Side chain replacements in a nanobody against a restriction endonuclease

The target is a bacterial restriction endonuclease, a DNA-cutting enzyme, or possibly one domain of it. The modelled binding site spans several strands, their neighbouring loops and a bit of helix, and mixes nonpolar side chains with polar and charged ones.

Target sequence: MKFVTSFKIGQVVSNNDIVSEFKVGNMGGMRRSLTTGTLVIIADHTKSLYDDKYYNQEIHYTGMGKYGDQVLKSQNRTLAESNTNGVEVHLFEVFEPKKYTYQGIVKLVDEPYQEVQKDENKIPRKVWIFPLKKIQYIEEK

Starting binder, a 115-residue nanobody: QLQLVESGGGLVQAGGSMRLSCAASRNFSKLLVGWHRQAPGKQRELVAKIYGDYTGYADSVKGRFTISRDNTKNTVYLQMNSLKVEDTAVYYCAAGYSLLDWDYWGQGTQVTVSS

Predicted complex (target, then binder):
């Protein structure tokens, strides 16, 4: 049975609502559930204003790993392989603390790539970047 | 509906300053507002955003550009300092509920930075 969320696009929910609905952990920007077959990703605009790049209809999402060069393992690998591993990726955006706006399903639309970004201590390191687009913009013919 | 009108663009020398204004036809204080720019042959990029007290900037403009809001005038501003030739673009004001799909757009204002 394929998981279908009861959340509507634009719905504002709490962290606990996400945990309950998607059966994911309560911390981190990328949260996988084997129970629902999903990866929840959170773009928090209150904490990291410069890590993600936004083009019209496309987010270049920065992978997980606070310090040192990021690697394609764990949730980073899950996202990198999301077009073929059966994991459905769900995006939330945060514009105010503790309020998560559900934005729907996103898909990887180009190869992940690396760039140098500074960590919170201003130390440069390689991060992984995932080009994602909302599913409604991918099905365009 | 909500209409957005940009003003303040024009010609400026490198190193100069310019302030863009985005006036809304009605209250938009609860919307995410962003300044975008598009140089010839390039993709439109978000350069600054504001929601409530939270602001954000692209790395290419950080420390040089400041976004601000005056809710009594239904206006959002982009103060651009230390302008570079690379800042030459059409600048668009946009408003919406997601950084991925903006619901309302202005028609744009040209900024040209000469050396």
């Amino acid at each position: 049975m394929k998981f279908v969320t009861s959340f509507k696009i634009g719905q504002v929910v709490s962290n606990n609502d996400i945990v309950s609905e998607f059966k994911v952990g309560n911390m981190g920007g990328m949260r996988r559930s084997l129970t629902t077959g999903t990866l929840v990703i959170i773009a928090d605009h209150t904490k990291s204003l410069y890590d993600d790049k936004y083009y019209n209809q496309e987010i270049h999402y920065t992978g997980m790993g606070k310090y040192g060069d990021q690697v394609l393992k764990s949730q980073n690998r899950t996202l990198a392989e999301s077009n073929t591993n059966g994991v459905e990726v769900h995006l939330f955006e945060v514009f105010e603390p503790k309020k998560y706006t559900y934005q729907g399903i996103v898909k990887l639309v180009d190869e992940p790539y690396q760039e140098v970004q500074k960590d919170e201590n201003k130390i440069p390191r390689k991060v992984w970047i995932f080009p994602l687009k909302k599913i409604q913009y991918i099905e365009e013919k | 509906q909500l209409q957005l009108v940009e003003s303040g663009g024009g010609l400026v020398q490198a190193g100069g300053s310019m302030r863009l204004s985005c006036a809304a036809s009605r209250n938009f204080s609860k919307l995410l507002v962003g300044w975008h720019r598009q140089a010839p042959g390039k993709q439109r990029e978000l350069v600054a955003k504001i929601y409530g007290d939270y602001t954000g900037y692209a790395d290419s403009v950080k420390g040089r550009f400041t976004i601000s809001r005056d809710n009594t005038k239904n206006t959002v501003y982009l103060q651009m300092n230390s302008l570079k030739v690379e800042d030459t673009a059409v600048y668009y004001c946009a408003a919406g509920y997601s950084l991925l799909d903006w619901d309302y757009w202005g028609q744009g204002t040209q900024v040209t930075v000469s050396s």

Residues are numbered sequentially along each chain, without an antibody numbering scheme. Every replacement is in the binder, whose binding loops are CDR1, CDR2 and CDR3. All structures and effects on binding are computed, and none is measured. Each variant is built on and compared with the current lead, initially the starting binder.

Y54K changes a CDR2 tyrosine resting on target T46 and P97, and L100I a CDR3 leucine lying against target Y54, E58, I59 and K134. Would this variant improve on the current lead? No, it is predicted to be a lateral change, and the lead stays. The lysine only grazes target T46, the isoleucine keeps the leucine's partners except E58, and binder L46 gains a backbone hydrogen bond with target Y54. Small losses and gains may cancel.

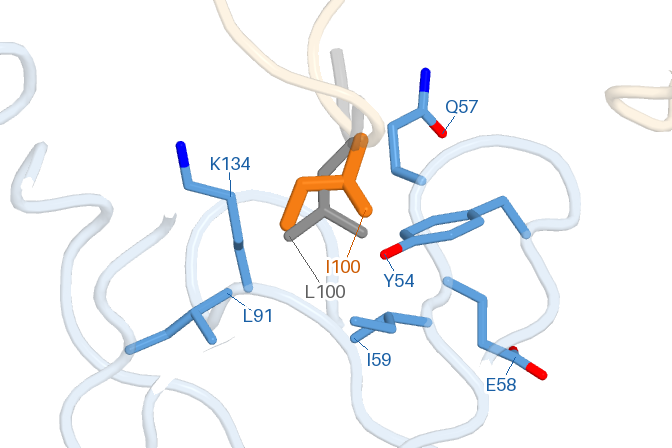
L100I is shown among target Y54, E58, I59 and K134, with the old side chain gray, the new one orange and target residues blue. Here and below, any dashes link polar atoms that lie close in one sampled model; only those that persist from model to model count as bonds in the text.

Y57V alters a CDR2 residue that brushes target L49 and Y50, and S98Y a CDR3 serine that hydrogen bonds to target E93. Does the variant hold on as well as before? No, its predicted hold is far weaker. It cannot be placed reliably on the target, so its contacts are unknown. A tyrosine may be too long to put its hydroxyl where the serine's sits.

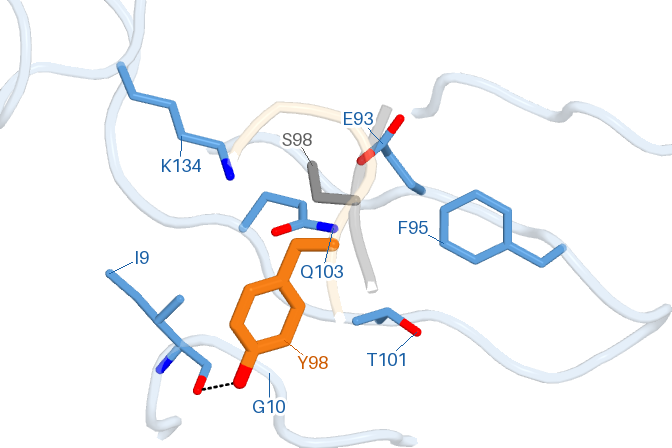
S98Y is shown with target E93, F95 and Q103.

What should we expect from L32I, in CDR1 against target F95, together with L99S, in CDR3 against target H45, Y54 and F95? They are predicted to weaken binding. No dependable bound arrangement emerges. Serine is small and polar, so it plausibly leaves bare the rings that leucine covers, though L32I may contribute.

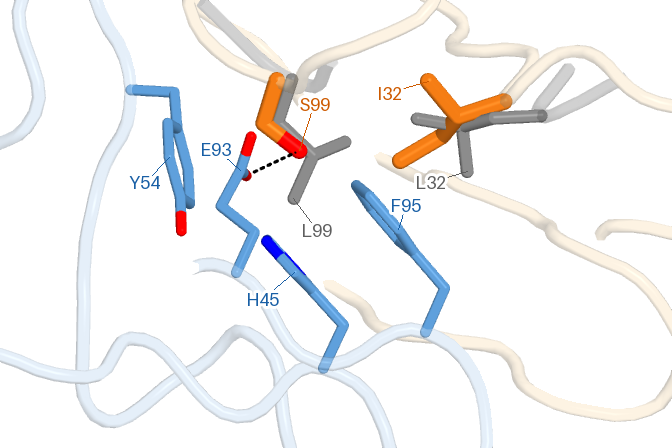
L99S and L32I appear with target H45, Y54 and F95.

Y51D and G56D change CDR2 residues that respectively contact target F95 and skim target L49. With them come L100F, beside target Y54 and I59, and D101T, at a CDR3 aspartate that forms a salt bridge with target K134 and a hydrogen bond with target Y137. Would adopting this variant help? No, it is a large predicted setback. Its position on the target is uncertain. Losing an aromatic contact and a charge pair could both hurt, but the replacements cannot be judged separately.

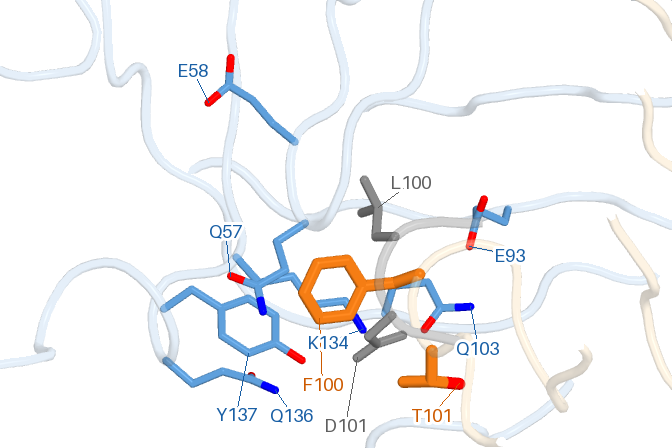
L100F and D101T are laid onto the current lead's pose near target E93, K134 and Y137.

L32Y and Y57V change residues near target F95 and Y50 respectively, while S98L and D101A change the partners of target E93 and K134. Does this variant keep its grip? No, it is expected to hold far less well. The modelling settles on no clear complex. Neither leucine nor alanine has a polar side chain, so the loss of hydrogen bonds and the salt bridge is a reasonable suspect.

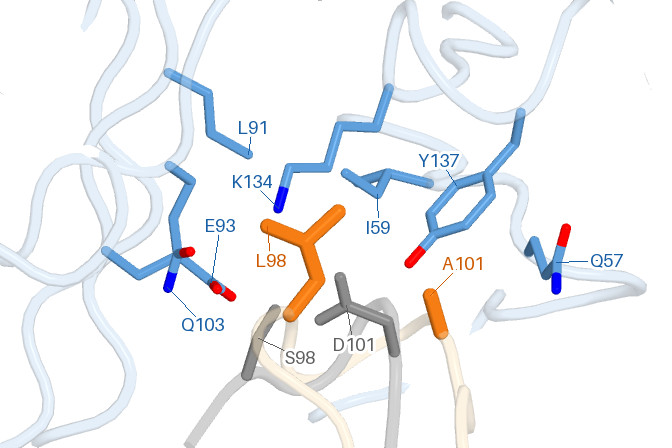
S98L and D101A are drawn with target E93, K134 and Y137.

S98T adds a methyl group to the serine bonded to target E93, and L100V shortens the leucine against target Y54 and I59. What would this do to binding, if anything? It would probably weaken it, according to the prediction. The new contacts cannot be read with confidence. Both new residues branch next to the backbone, and threonine may crowd its spot while valine falls short of filling its own.

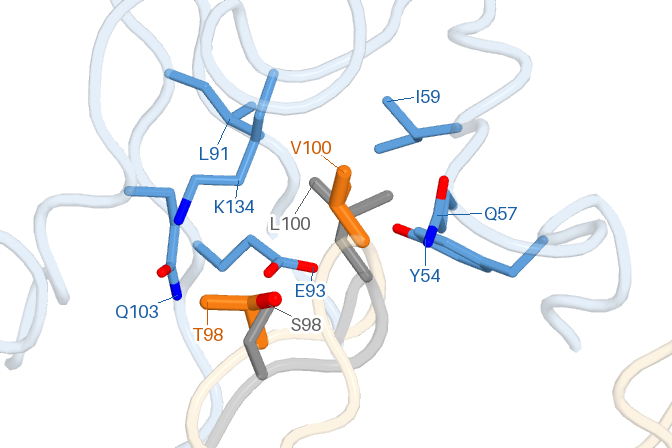
L100V and S98T are shown near target Y54, I59 and E93.

L32Y changes a contact with target F95, K49Y a CDR2 contact with target H45 and L49, G56D a faint one with target L49, and D101F the partner of target K134 and Y137. Would this variant make a better lead? No, it is a computed setback. There is no trustworthy pose to inspect. Phenylalanine cannot pair with a lysine's charge as aspartate does, which may be part of the cost.

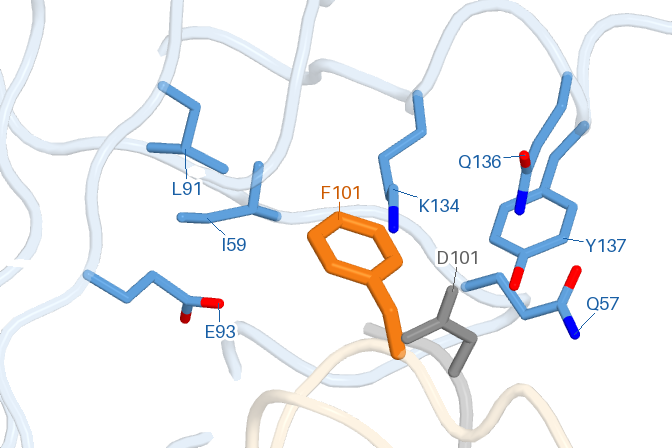
D101F appears beside target K134, Q136 and Y137.

With S98F at the serine facing target E93 and L100V at the leucine touching target Y54 and I59, does the binder hold on equally well? No, the modelled hold is much poorer. Its placement is unresolved. This variant differs from the S98T and L100V pair only at position 98, so the heavier loss suggests that a large ring suits that spot less than a small hydroxyl-bearing side chain.

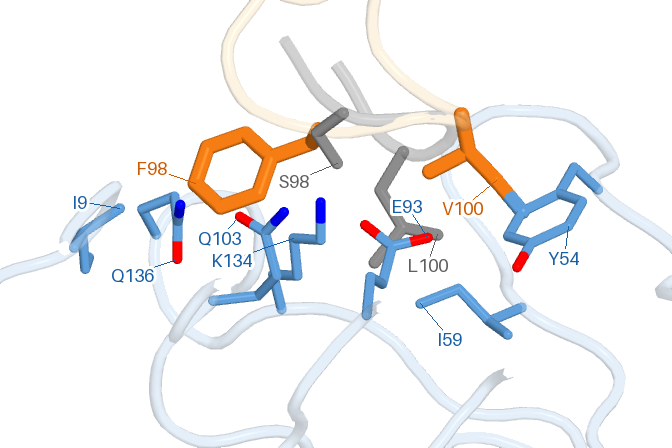
L100V and S98F are drawn among target Y54, I59, E93 and Q103.

Y57L replaces the tyrosine that brushes target L49 and Y50, and L100I the leucine against target Y54, E58, I59 and K134. How should binding respond? It is predicted to strengthen, and this variant becomes the current lead. Binder I100 meets target Q57 in place of E58, L57 just reaches target L49, and binder Y97 now rests on target G10. Isoleucine's shape may seat CDR3 better, but L100I gives no net gain alongside Y54K, so the credit belongs to the pair.

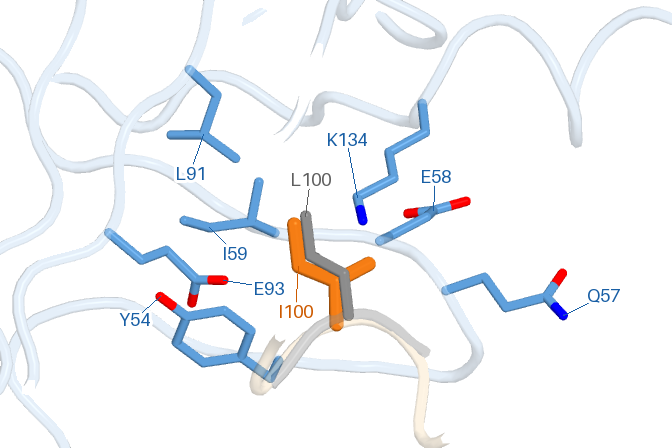
L100I is shown with target Y54, Q57, I59 and K134.

Y51D replaces a ring now lying against target F95 and E96, and S98D the serine bonded to target E93. Would switching to this variant be an improvement? No, the prediction is a severe setback. No reliable complex is found. Each replacement puts an acid near a target glutamate, so charge repulsion is a likely cause.

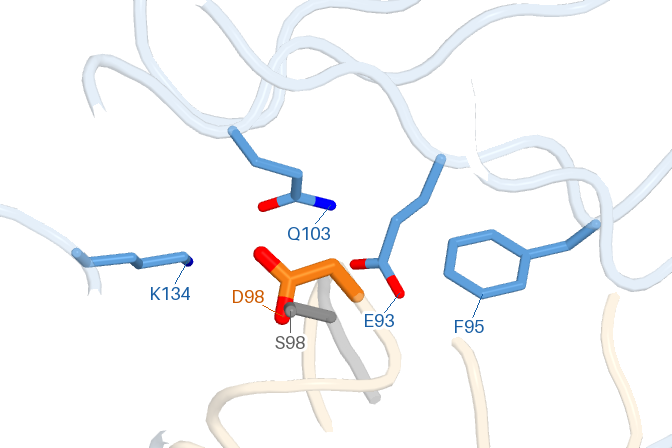
S98D is laid onto the current lead's pose near target E93, F95 and Q103.

L32R alters a contact with target F95, Y54R one with target E96 and P97, and Y97R a CDR3 contact with target G10. L99I reshapes the leucine among target H45, Y54 and F95. Is the hold preserved? No, it is predicted to be far weaker. The binder has no well-defined position. Arginines may suit these largely nonpolar contacts poorly, and isoleucine may fit differently between the rings.

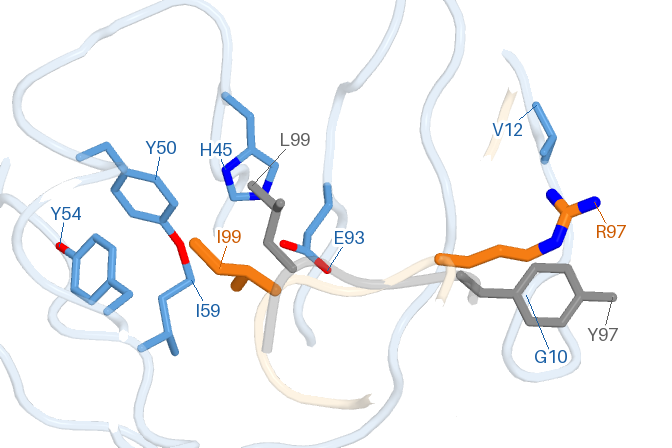
L99I and Y97R appear with target G10, H45 and Y54.

Y51E changes the tyrosine on target F95 and E96, and L99T the leucine that touches target H45, Y54 and F95 and bonds through its backbone to target E93. What is the likely effect? Binding is expected to weaken greatly. The bound geometry is uncertain, but both replacements take nonpolar surface away from target F95, and the glutamate could repel target E96.

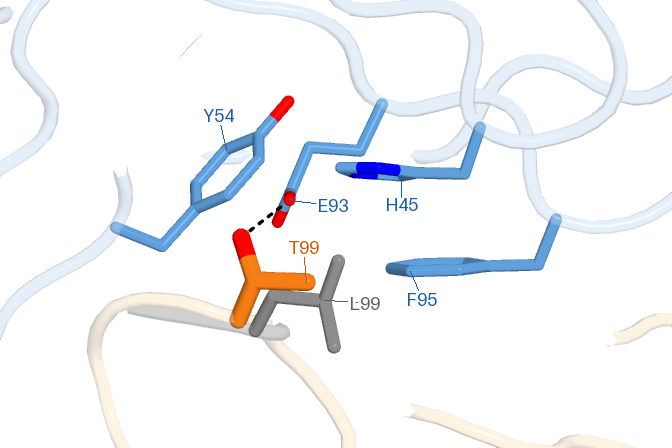
L99T is shown among target H45, Y54, E93 and F95.

L57I changes a glancing contact with target L49, while L99F, I100D and D101T rewrite the CDR3 stretch covering target F95, I59 and K134. Would this variant outdo the current lead? No, it is a major computed setback. Its contacts cannot be assigned. Burying aspartate in a nonpolar spot is usually costly, and the added bulk at 99 and lost charge at 101 may compound that.

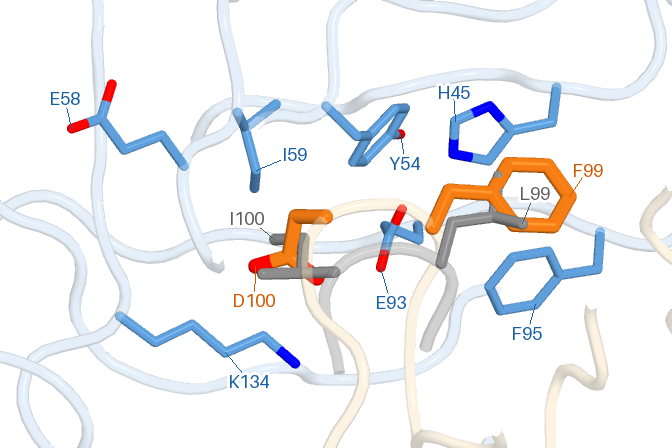
I100D and L99F are drawn with target Y54, I59, F95 and K134.

K49P replaces a lysine that touches target L49 and hydrogen bonds to the backbone of target H45. Y97T replaces the tyrosine on target G10, whose backbone bonds to target Q103. Does the variant hold on as well? Yes, and far better in the prediction, so it becomes the current lead. Binder P49 lies against target L49 and Y50, T97 keeps the tyrosine's interactions, and binder L46 leaves target L49. The ring at 97 seems dispensable, but these contacts do not explain so large a gain.

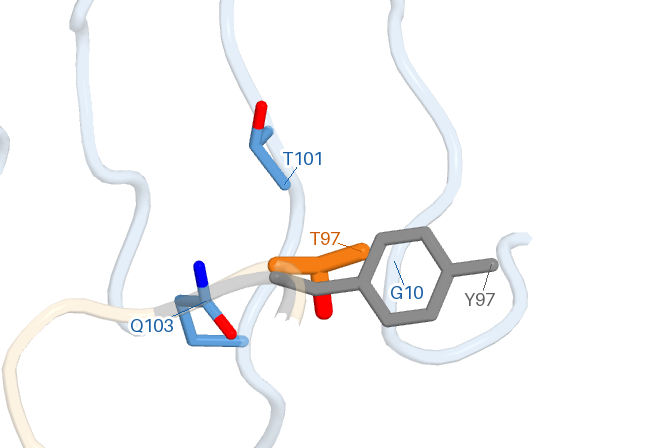
Y97T appears with target G10, T101 and Q103.

Y51H and L99G change residues touching target F95, S98A the partner of target E93, and I100F the isoleucine among target Y54, Q57, E58, I59 and K134. What should happen to binding? It is predicted to fall sharply. No convincing pose results. Alanine lacks the hydroxyl, glycine has no side chain and phenylalanine may be too bulky, so several causes are plausible.

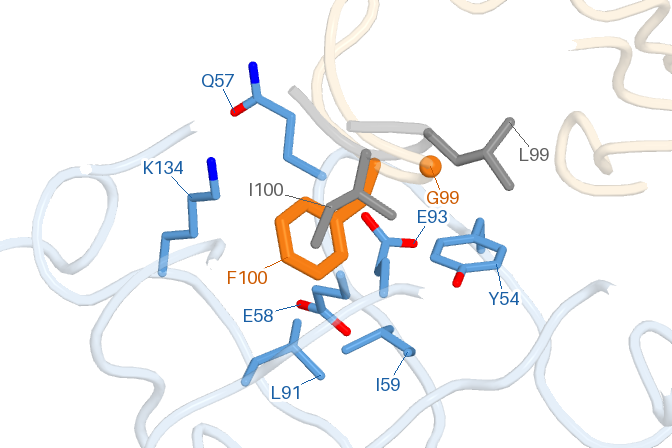
I100F and L99G are shown near target Y54, I59, E93 and K134.

A58I enlarges a CDR2 alanine on target Y50, and S98M replaces the serine bonded to target E93. Would trading the current lead for this variant pay off? No, it is a large predicted setback. Binder I58 finds no lasting contact, and M98 lies against target I9 and Q103 without the serine's bond. Binder T97 loses target G10 and Q103, and I100 loses target E58, although framework residues 43 to 45 gain target Y55 and N56. Methionine may be pushing CDR3 out of place.

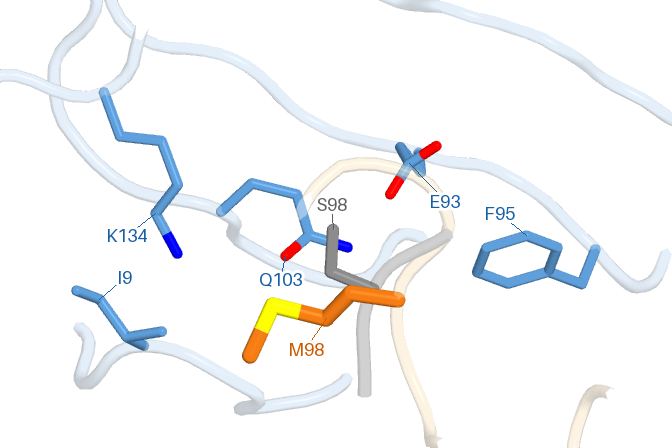
S98M is drawn with target I9, E93 and Q103.

G56Y replaces a glycine skimming target L49 and Y50, and L57V a leucine just reaching target Y50. Does the binder keep its hold? No, the computed hold is far weaker. Binder Y56 contacts target H45 and T46 and hydrogen bonds to their backbone, while V57 has no stable partner. Framework residues 44 to 46 engage target Y54 to N56, but binder L46 and A58 lose target Y50, and T97 loses target G10. With gains as well as losses, the contacts leave the drop unexplained.

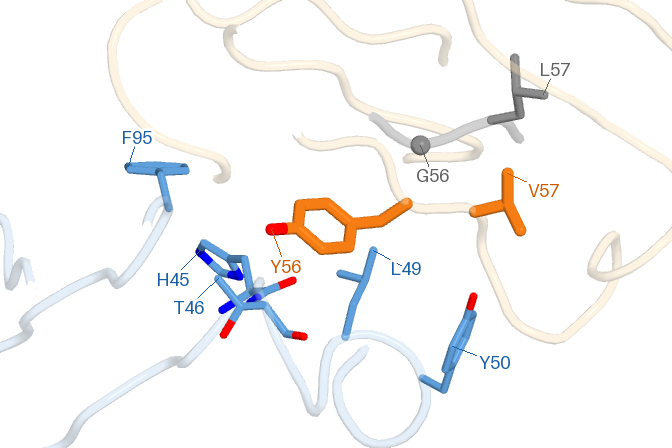
G56Y and L57V appear with target H45, T46, L49 and Y50.

L32V shortens the leucine on target F95, P49K replaces the proline on target L49 and Y50, L57Y changes a light contact with target Y50, and W102P replaces a CDR3 tryptophan with no consistent target contact. What would you expect of binding? It is predicted to strengthen greatly, and this variant becomes the current lead. The pose shifts. Binder V32 keeps target F95, K49 hydrogen bonds to target H45, Y57 grazes target D51, and P102 still lacks a steady partner. Framework residues 43 to 45 meet target Y55 and N56, while contacts with target Y50 and G10 are lost. Proline may stiffen CDR3 helpfully, but no replacement is tested alone.

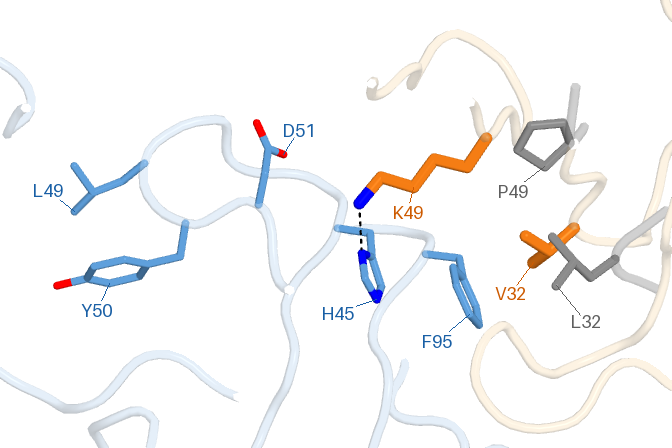
P49K and L32V are shown with target H45, D51 and F95.

This variant is the best overall, with a confidently modelled interface and far better predicted binding than the start. It carries L32V, Y97T, L100I and W102P, with positions 49 and 57 back at their starting residues.

Final sequence: QLQLVESGGGLVQAGGSMRLSCAASRNFSKLVVGWHRQAPGKQRELVAKIYGDYTGYADSVKGRFTISRDNTKNTVYLQMNSLKVEDTAVYYCAAGTSLIDPDYWGQGTQVTVSS

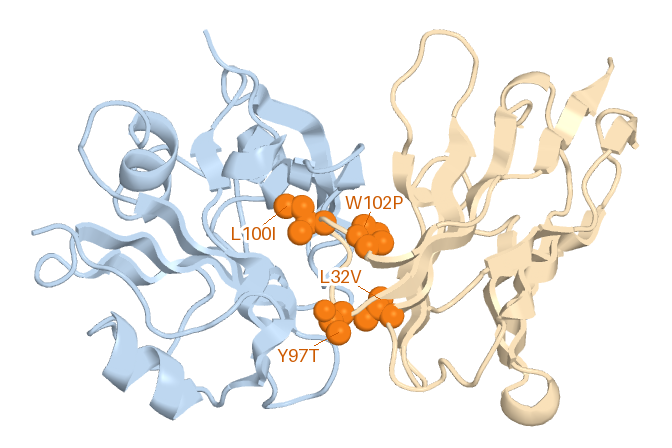
The whole final complex is shown with the target pale blue, the binder pale orange and the side chains that differ from the start as orange spheres.

The predictions favor an interface centred on binder positions 98 to 101, although replacements always come in groups, so each preference is an inference. Position 98 appears to need serine, small and able to hydrogen bond to target E93 and Q103. Position 99 favors leucine against the rings of target H45, Y54 and F95. Position 100 favors isoleucine, or leucine, in the patch around target Y54, I59 and L91. Position 101 favors aspartate, paired with target K134 and Y137.

Around that core, the predictions favor tyrosine at binder position 51 and valine or leucine at 32, both against target F95, and glycine at 56. Threonine suffices at 97, where the hydrogen bond comes from the backbone. Lysine or proline at 49 and tyrosine or leucine at 57 each appear in improved variants, so those choices seem to depend on context. Binder framework residues 43 to 46 lie along target Y54 to N56, but similar contacts occur in much poorer variants and are no sign of improvement alone.

The predictions argue against bulk or a missing hydroxyl at binder position 98, against smaller, polar or aromatic side chains at 99 and 100, against losing the charge at 101, and against acids facing target E93 or E96.